The binder covered a patch of Streptomyces acyl carrier protein where a helix exposes leucine, phenylalanine and valine side chains, with acidic residues along the helix and in the adjoining loops. The binder was a nanobody (VHH). Every structure here was predicted, and the effect of each swap was judged from the computed interface, not from experiment.

Target sequence: MSAMYDRLVDLLVDRFEVDRSEIGPDTRFEDLDMDSLFLVELLLVIQSEFKVDIAEDAATPGDTITAVAELIARESAPAATATTAERA

Starting nanobody: QVQLVESGGGLVQPGGSLRLSCAASGRGFSFDNVRSLAWFRQAPGQGLEAVATIRVARGSIYYADSVKGRFTISRDNSKNTLYLQMNSLRAEDTAVYYCAAVLKSDMDTFYWGQGTLVTVSS

Folding the sequences together gives this model.
């Protein structure tokens, strides 16, 4: 599991009050009872918190948590670069 | 078939208050059948920002940090109306405000209103 997956799970738990026990890598947003409006809201928060340029409609309720974490990681150069070097 | 109509926008001085309303246009729409309701805004030349959201099934409300403590989202299901009470308004709150809804029948589709302009200027 990537560091970005962990950050996304933390965001869902801490900011959006999702129960951590409900979240796994194959969990879809619709499995958490999350609709398209929630996804727009989530992606806007991700843009701001993670400093990434991701369209607010880049995900749907049918996407998995892992798929969105991978999307964020592809668009988040500092996170990918920092993971390798940061904890020296 | 669901049509949302925002109202209550206008010109207001910094520190002032406005109450926005969002009502369904047409018949057959009921907020008893929504799963989520939200206010979004878009300032001139800026991207979309989520302002406040109600997730009906979970009973939770989200506010953007920029408006927390100043704005209150609420609804009146008997009137099929969503509200946004905006207090302590600032120039940066100037935007077109849109309401949005997702019906219980289709979590993949949401509806937007046409927007109402709020201008905060002295």
């Amino acid at each position: 599991m990537s560091a970005m997956y962990d950050r996304l799970v933390d965001l869902l738990v801490d900011r959006f009050e999702v129960d951590r026990s409900e979240i796994g890598p194959d969990t879809r947003f619709e499995d958490l009872d999350m609709d398209s409006l929630f996804l727009v809201e989530l992606l806007l928060v991700i843009q701001s918190e993670f400093k990434v340029d991701i369209a607010e409609d880049a995900a749907t309720p049918g996407d998995t948590i892992t798929a969105v974490a991978e999307l964020i990681a592809r668009e988040s150069a500092p996170a990918a670069t920092a993971t390798t070097a940061e904890r020296a | 078939q669901v049509q949302l109509v925002e109202s209550g926008g206008g010109l207001v001085q910094p520190g002032g208050s406005l109450r926005l309303s969002c009502a369904a246009s047409g018949r057959g729409f009921s907020f008893d059948n929504v799963r989520s309701l939200a206010w979004f805004r878009q300032a001139p030349g800026q991207g979309l920002e989520a302002v406040a959201t109600i997730r009906v099934a979970r009973g939770s409300i989200y506010y953007a940090d920029s408006v927390k403590g100043r704005f209150t989202i609420s609804r009146d299901n008997s009137k099929n109306t969503l509200y946004l009470q905006m207090n302590s308004l600032r120039a940066e709150d100037t935007a077109v405000y849109y309401c949005a809804a997702v019906l219980k029948s289709d979590m993949d589709t949401f509806y937007w209103g046409q927007g109402t302009l709020v201008t905060v200027s002295s």

Residues are numbered sequentially along each chain, not by an antibody scheme. At the start, the target's L37 lay among the binder's S36, A38, F40, A100 and V102. Around it, CDR1 met the target's D33 and D35, CDR2 reached target residues including R15, E22, F38 and E41, and CDR3 lay over the target's S36, V40 and P61. Each step was built on the running best, initially this design, and compared with it.

The first step was S36Q in CDR1, where the binder's serine hydrogen-bonded to the target's D35 and rested against its L37. Predicted affinity was about the same. Glutamine kept the L37 contact but not the hydrogen bond, and some packing was lost elsewhere. A new salt bridge from binder R55 to target E41 may have compensated.

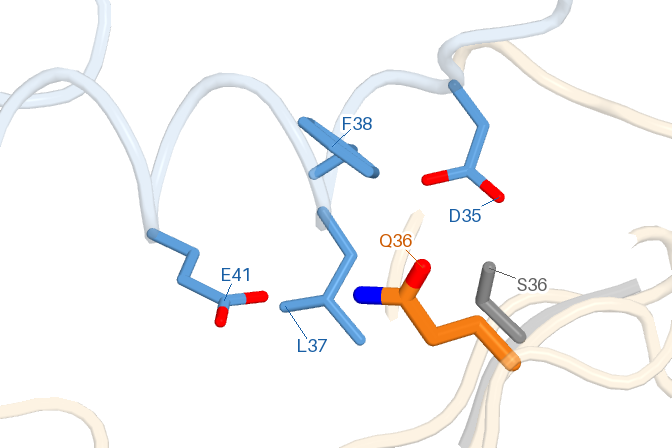
S36Q beside target D35, L37, F38 and E41, with the old side chain gray, the new one orange and the target's residues blue. Dashes in these pictures mark polar contacts in a single prediction; a bond that most other predictions lack is treated as absent in the text.

Next, A38T enlarged a CDR1 alanine that touched the target's L37. The swap was predicted to be tolerated but was not kept. Threonine touched the same leucine and nothing new, suggesting room for a slightly bigger side chain but no reward for it.

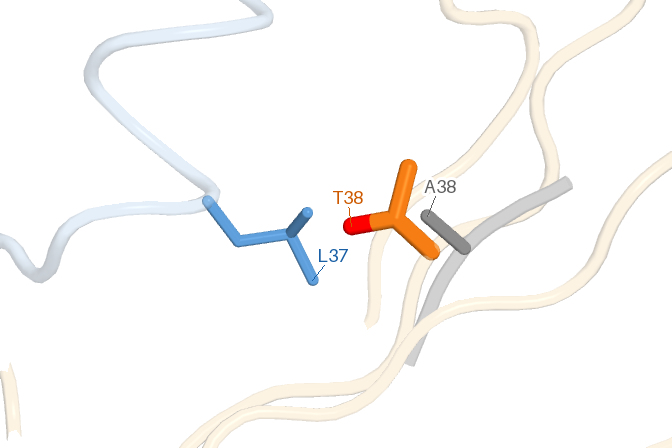
A38T beside target L37.

In CDR2, R58S removed an arginine that formed a salt bridge with the target's E22 and a hydrogen bond to the backbone of its L32. The modelled interface held level. Serine made no lasting contact, so the arginine's bonds probably contributed little, as is common for polar contacts that compete with water.

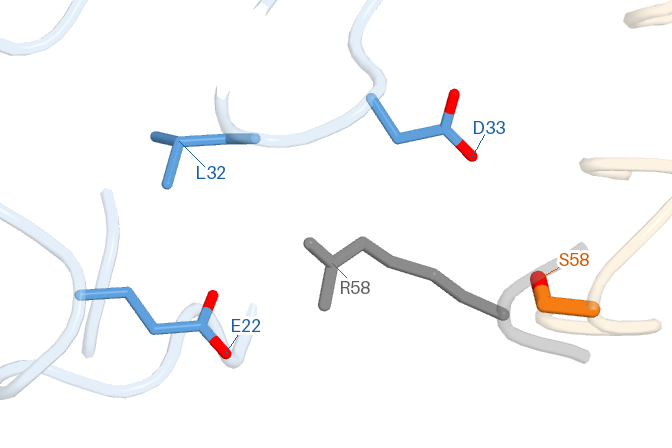
R58S with target E22, L32 and D33.

S36Y, R58G and Y62P came together. On the target, the CDR1 serine had touched D35 and L37, the CDR2 arginine E22 and L32, and the CDR2 tyrosine R15 and E41. Predicted affinity was lower, and the set was dropped. The variant could not be placed reliably on the target, so no contacts explain the loss. Proline and glycine may have unsettled the CDR2 backbone, or tyrosine may have crowded CDR1, but no single swap could be blamed.

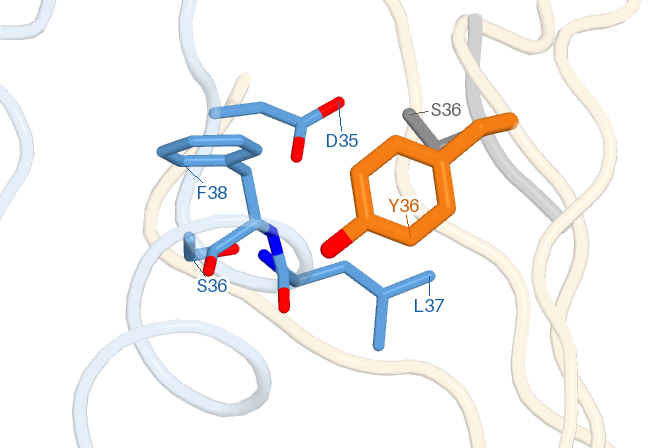
S36Y, laid onto the earlier design's pose, near target D35, S36, L37 and F38.

S36R again replaced the CDR1 serine that touched the target's D35 and L37. Predicted affinity hardly moved. Arginine formed a salt bridge with D35 and lay along the target's L37 and F38, while binder A38 lost touch with that leucine. The cost of ordering a long, flexible side chain may have cancelled the benefit of pairing the charges.

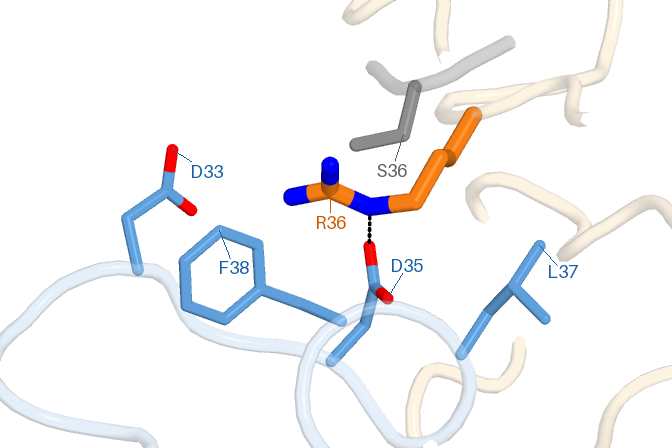
S36R among target D33, D35, L37 and F38.

In CDR3, D108G removed an aspartate that only grazed the target's S36 and P61. This was predicted to be tolerated. Glycine stayed just as marginal, which suggested that the acidic side chain mattered little here, even against an acidic target.

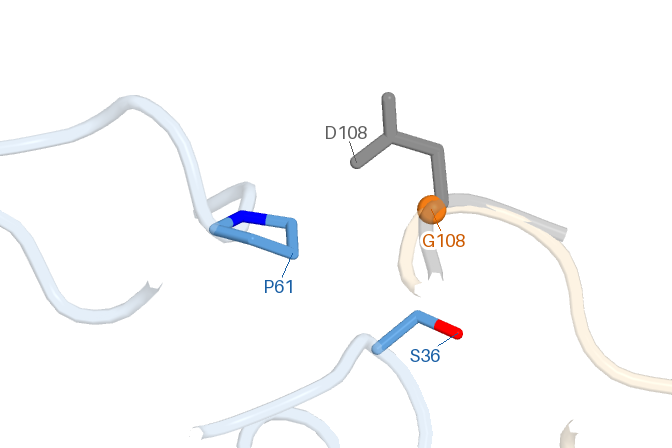
D108G near target S36 and P61.

M107L changed the neighboring CDR3 methionine, which lay against the target's E30, D35 and P61 and hydrogen-bonded through its backbone to the target's S36. The modelled interface neither improved nor deteriorated. Leucine kept D35 and the backbone bonds but gave up E30 and P61, while binder F40 gained contact with target E41. In this design, the methionine's full reach seemed dispensable.

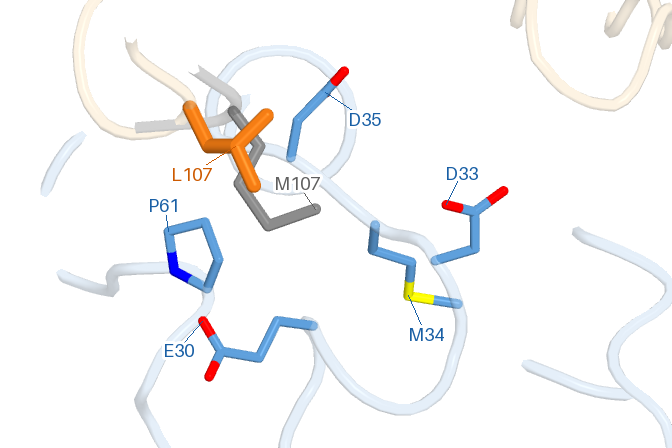
M107L with target E30, D33, M34, D35 and P61.

M107N put a polar residue in place of the same methionine, amid the target's E30, D35, S36 and P61. Predicted affinity was essentially unchanged, leaving the starting design as the running best. Asparagine retained these partners except E30 and added a hydrogen bond to the backbone of target M34. The binder's backbone bonds to S36, shared by methionine, leucine and asparagine, may explain the tolerance.

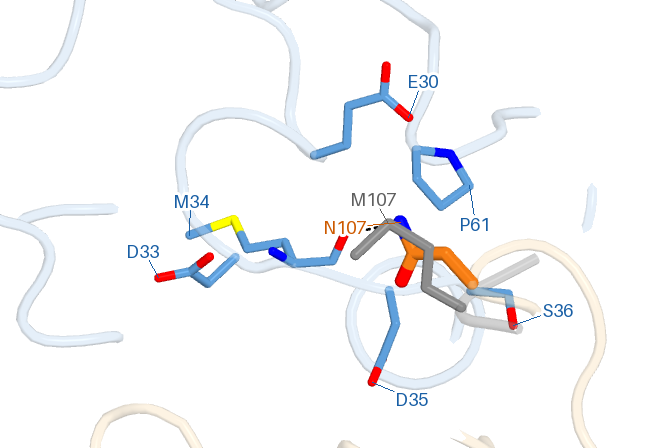
M107N with target E30, M34, D35, S36 and P61.

Further along CDR3, F110I replaced a phenylalanine resting on the target's S36 and V40. The modelled interface improved, and this variant became the running best. Isoleucine kept those contacts and also reached the target's L37. A compact, branched side chain probably fitted against this end of the helix better than a flat ring.

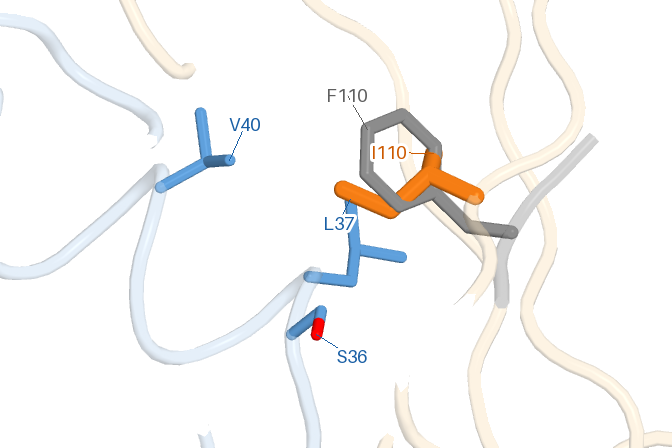
F110I against target S36, L37 and V40.

The next step combined S36T and L37G in CDR1 with R55I in CDR2. The serine touched the target's D35 and L37, the binder's own L37 only brushed the target's L37, and the arginine lay against target F38. The combination was predicted to be tolerated and was not carried forward. Threonine and isoleucine reproduced their predecessors' contacts. Binder R58 gained packing on target L32 and D33, while CDR3 lost some backbone bonding to target S36, perhaps an even trade.

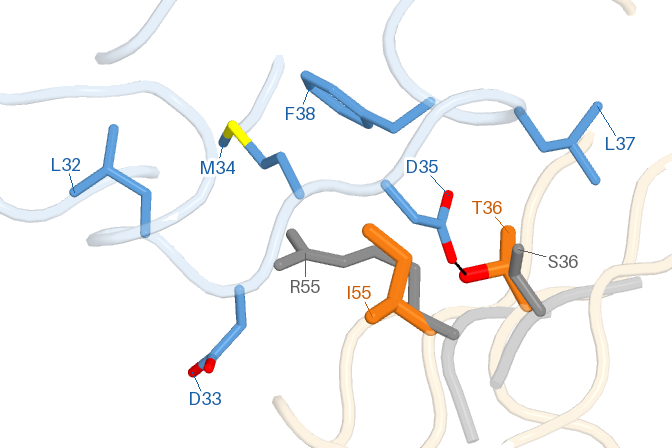
R55I and S36T with target L32, D33, D35, L37 and F38.

D108N neutralized the CDR3 aspartate, whose backbone by now hydrogen-bonded to the target's S36. Predicted affinity stayed level, and the running best stood. Asparagine kept that bond, as expected of a main-chain contact. A salt bridge also appeared between binder D65 and target R15, without evident benefit.

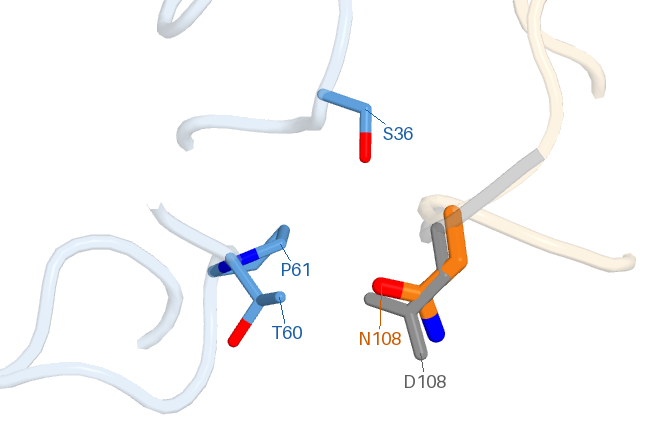
D108N near target S36, T60 and P61.

Y62H shortened the CDR2 tyrosine that hydrogen-bonded to the target's R15 and leaned on its E41. The swap was predicted to be tolerated but was not adopted. Histidine hydrogen-bonded to E41 instead, and binder I110 slipped off target V40. One polar partner apparently could stand in for another here.

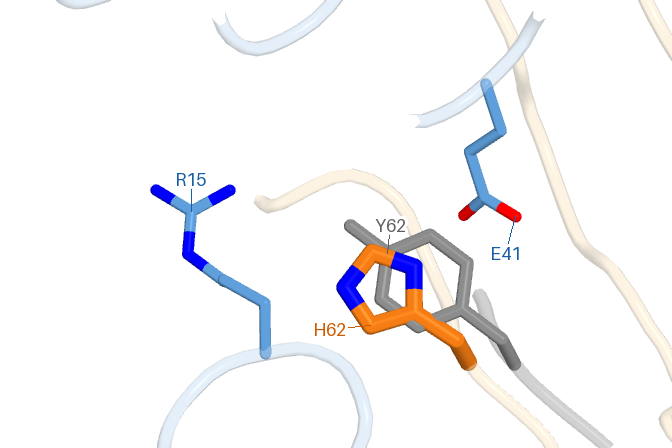
Y62H with target R15 and E41.

Also in CDR2, R55Y replaced the arginine lying against the target's F38. Predicted affinity was higher, and the swap joined F110I in the running best. Tyrosine kept the F38 contact and added a hydrogen bond to target E41. It likely suited this spot by offering a ring to the phenylalanine and a hydroxyl to the nearby carboxylate. Elsewhere, binder R35 exchanged its salt bridge with target D33 for a bond to that residue's backbone, binder R58 reached target M34, and binder I110 lost target V40.

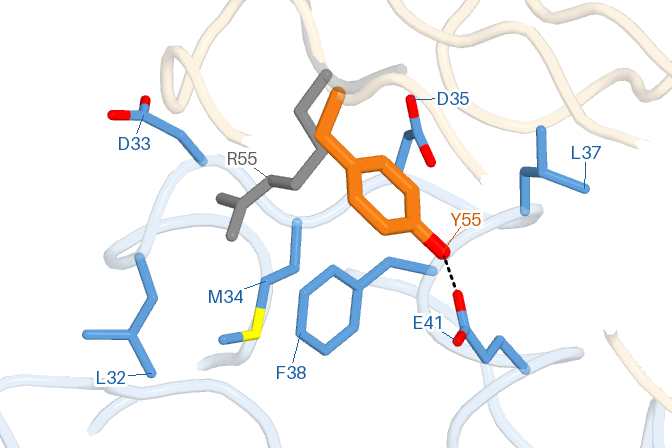
R55Y with target D35, L37, F38 and E41.

S60A, M107I and I110T were then made together. The CDR2 serine had no stable partner, the CDR3 methionine touched the target's E30, D35, S36 and P61, and the CDR3 isoleucine sat on its S36 and L37. The modelled interface was about as good as before, and the set was not kept. Alanine made no contact, and the new I107 lost only E30. T110 replaced packing with hydrogen bonds to target S36 and the backbone of target L37, while binder D108 lost its bond to S36. Polar bonds at position 110 may therefore substitute for nonpolar packing, at least in this combination.

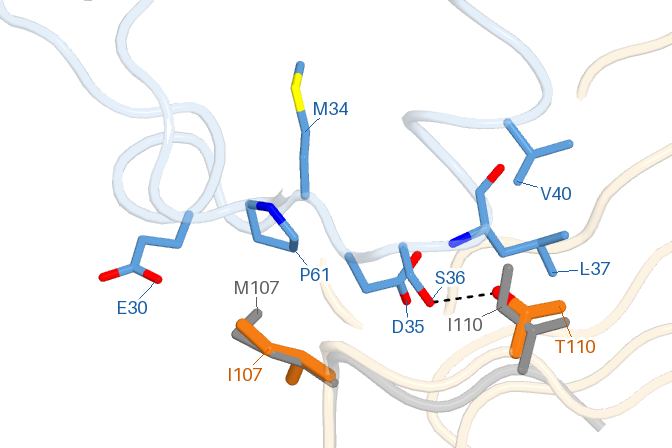
M107I and I110T with target E30, D35, S36, L37, V40 and P61.

M107L was tried again, now alongside Y55 and I110, with the methionine still touching the target's E30, D35, S36 and P61. This time the swap was predicted to be damaging, and methionine stayed. Leucine again lost E30 and P61, and binder R35 moved its salt bridge from target D35 to D33. Since the same local losses had been tolerated earlier, they could not alone explain the result. The cost seemingly depended on the surrounding design.

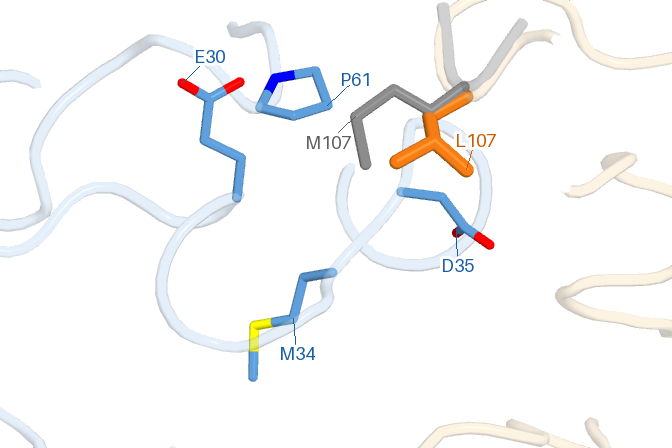
M107L with target E30, M34, D35 and P61.

T53M replaced a CDR2 threonine that hydrogen-bonded to the target's E41. The modelled interface deteriorated, and the swap was discarded. Methionine lay against the target's L37 and E41 but could not supply the hydrogen bond. Covering a carboxylate with a nonpolar side chain while removing its partner probably cost more than the added packing returned.

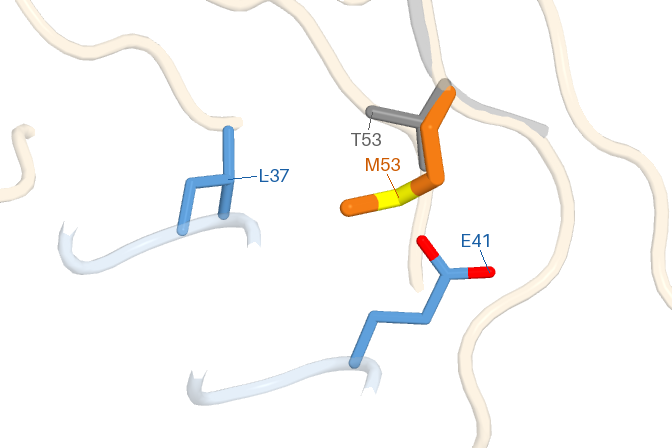
T53M beside target L37 and E41.

Another step joined Y55I and Y62R in CDR2 with D108I in CDR3. Binder Y55 touched target F38 and E41, binder Y62 now rested on target F16 and bonded to its backbone, and the aspartate's backbone bonded to target S36. Predicted affinity was little changed, so the running best remained. I55 had no lasting contact, but R62 lay against F16 and F38 and formed a salt bridge with E41, plausibly taking over the role of Y55. I108 kept the backbone bond and touched target P61.

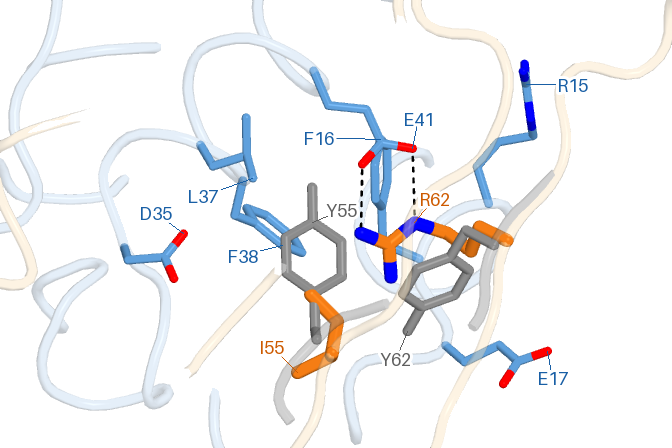
Y62R and Y55I with target R15, F16, E17, F38 and E41.

S60A was then made alone, at the CDR2 serine that had no stable target partner. It was predicted to be tolerated and was not retained. Alanine likewise stayed clear of the target, which probably explains the indifference, although binder T53 and Y55 picked up packing on target E41 and L37, respectively.

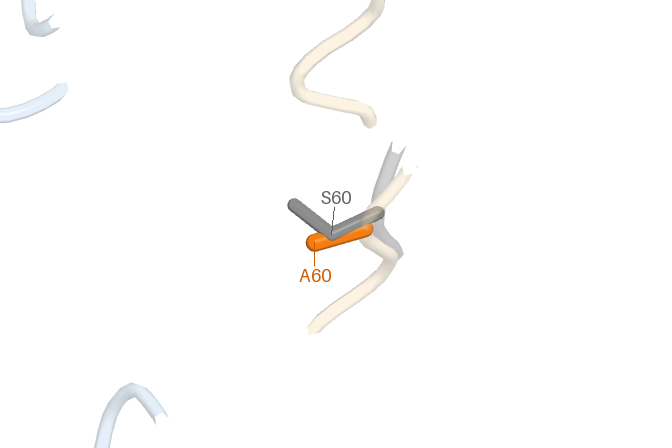
S60A, with no target residue close enough to be drawn.

L103F, D108N and T109L changed CDR3 together. The leucine and threonine had no lasting target contacts, and the aspartate's backbone bonded to the target's S36. The combination was predicted to be advantageous and became the running best. The contacts did not explain why: F103 and L109 found no steady partner, and N108 kept the same backbone bond. The swaps may have favored the loop's bound shape. D108N alone had been neutral in an earlier design, and no single swap could be credited here.

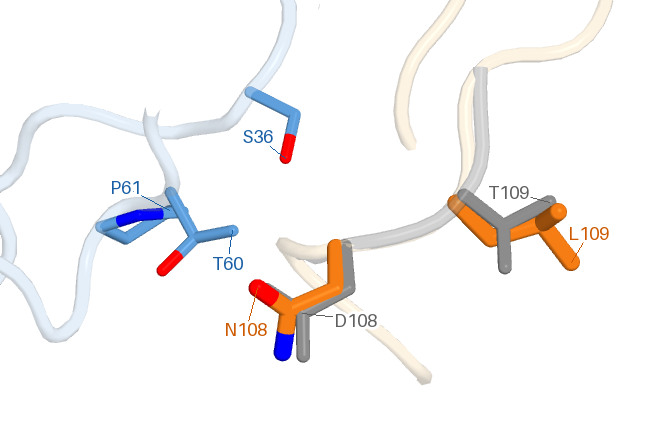
D108N and T109L near target S36, T60 and P61.

That design was the best overall. It carried R55Y, L103F, D108N, T109L and F110I, its complex was modelled with confidence, and its predicted affinity was far higher than that of the starting nanobody.

Final nanobody: QVQLVESGGGLVQPGGSLRLSCAASGRGFSFDNVRSLAWFRQAPGQGLEAVATIYVARGSIYYADSVKGRFTISRDNSKNTLYLQMNSLRAEDTAVYYCAAVFKSDMNLIYWGQGTLVTVSS

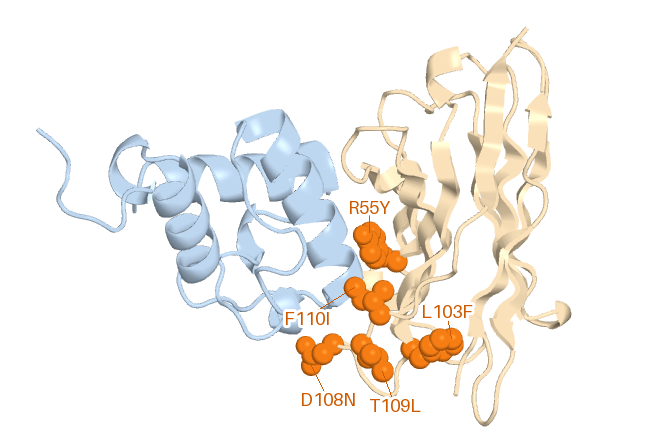
The whole final complex, with the target pale blue, the binder pale orange and the side chains that differ from the start as orange spheres.

The predictions favored a binder that enclosed the target's L37 with small or nonpolar side chains, supplied by binder S36, A38, F40, A100, V102 and I110. Framework F40 and L48 extended that cover along the helix to the target's L44. At binder position 110, branched isoleucine was preferred to phenylalanine, and threonine was tolerated in combination. Beside this nonpolar center, the predictions favored polar partners for the target's E41 and cover for its F38: threonine at binder position 53 and tyrosine at 55, with arginine at 62 a possible alternative to that tyrosine.

CDR3 held the target's S36 through the backbone at binder positions 107 and 108. Methionine was the safest choice at 107, whereas 108 accepted varied side chains, and F103, N108 and L109 were supported only as a set. Binder positions 36, 38, 58 and 60 tolerated the single swaps tried, and an added salt bridge did not by itself raise predicted affinity. The predictions argued against methionine at 53, against leucine at 107 once Y55 and I110 were present, and against combining tyrosine at 36 with glycine at 58 and proline at 62.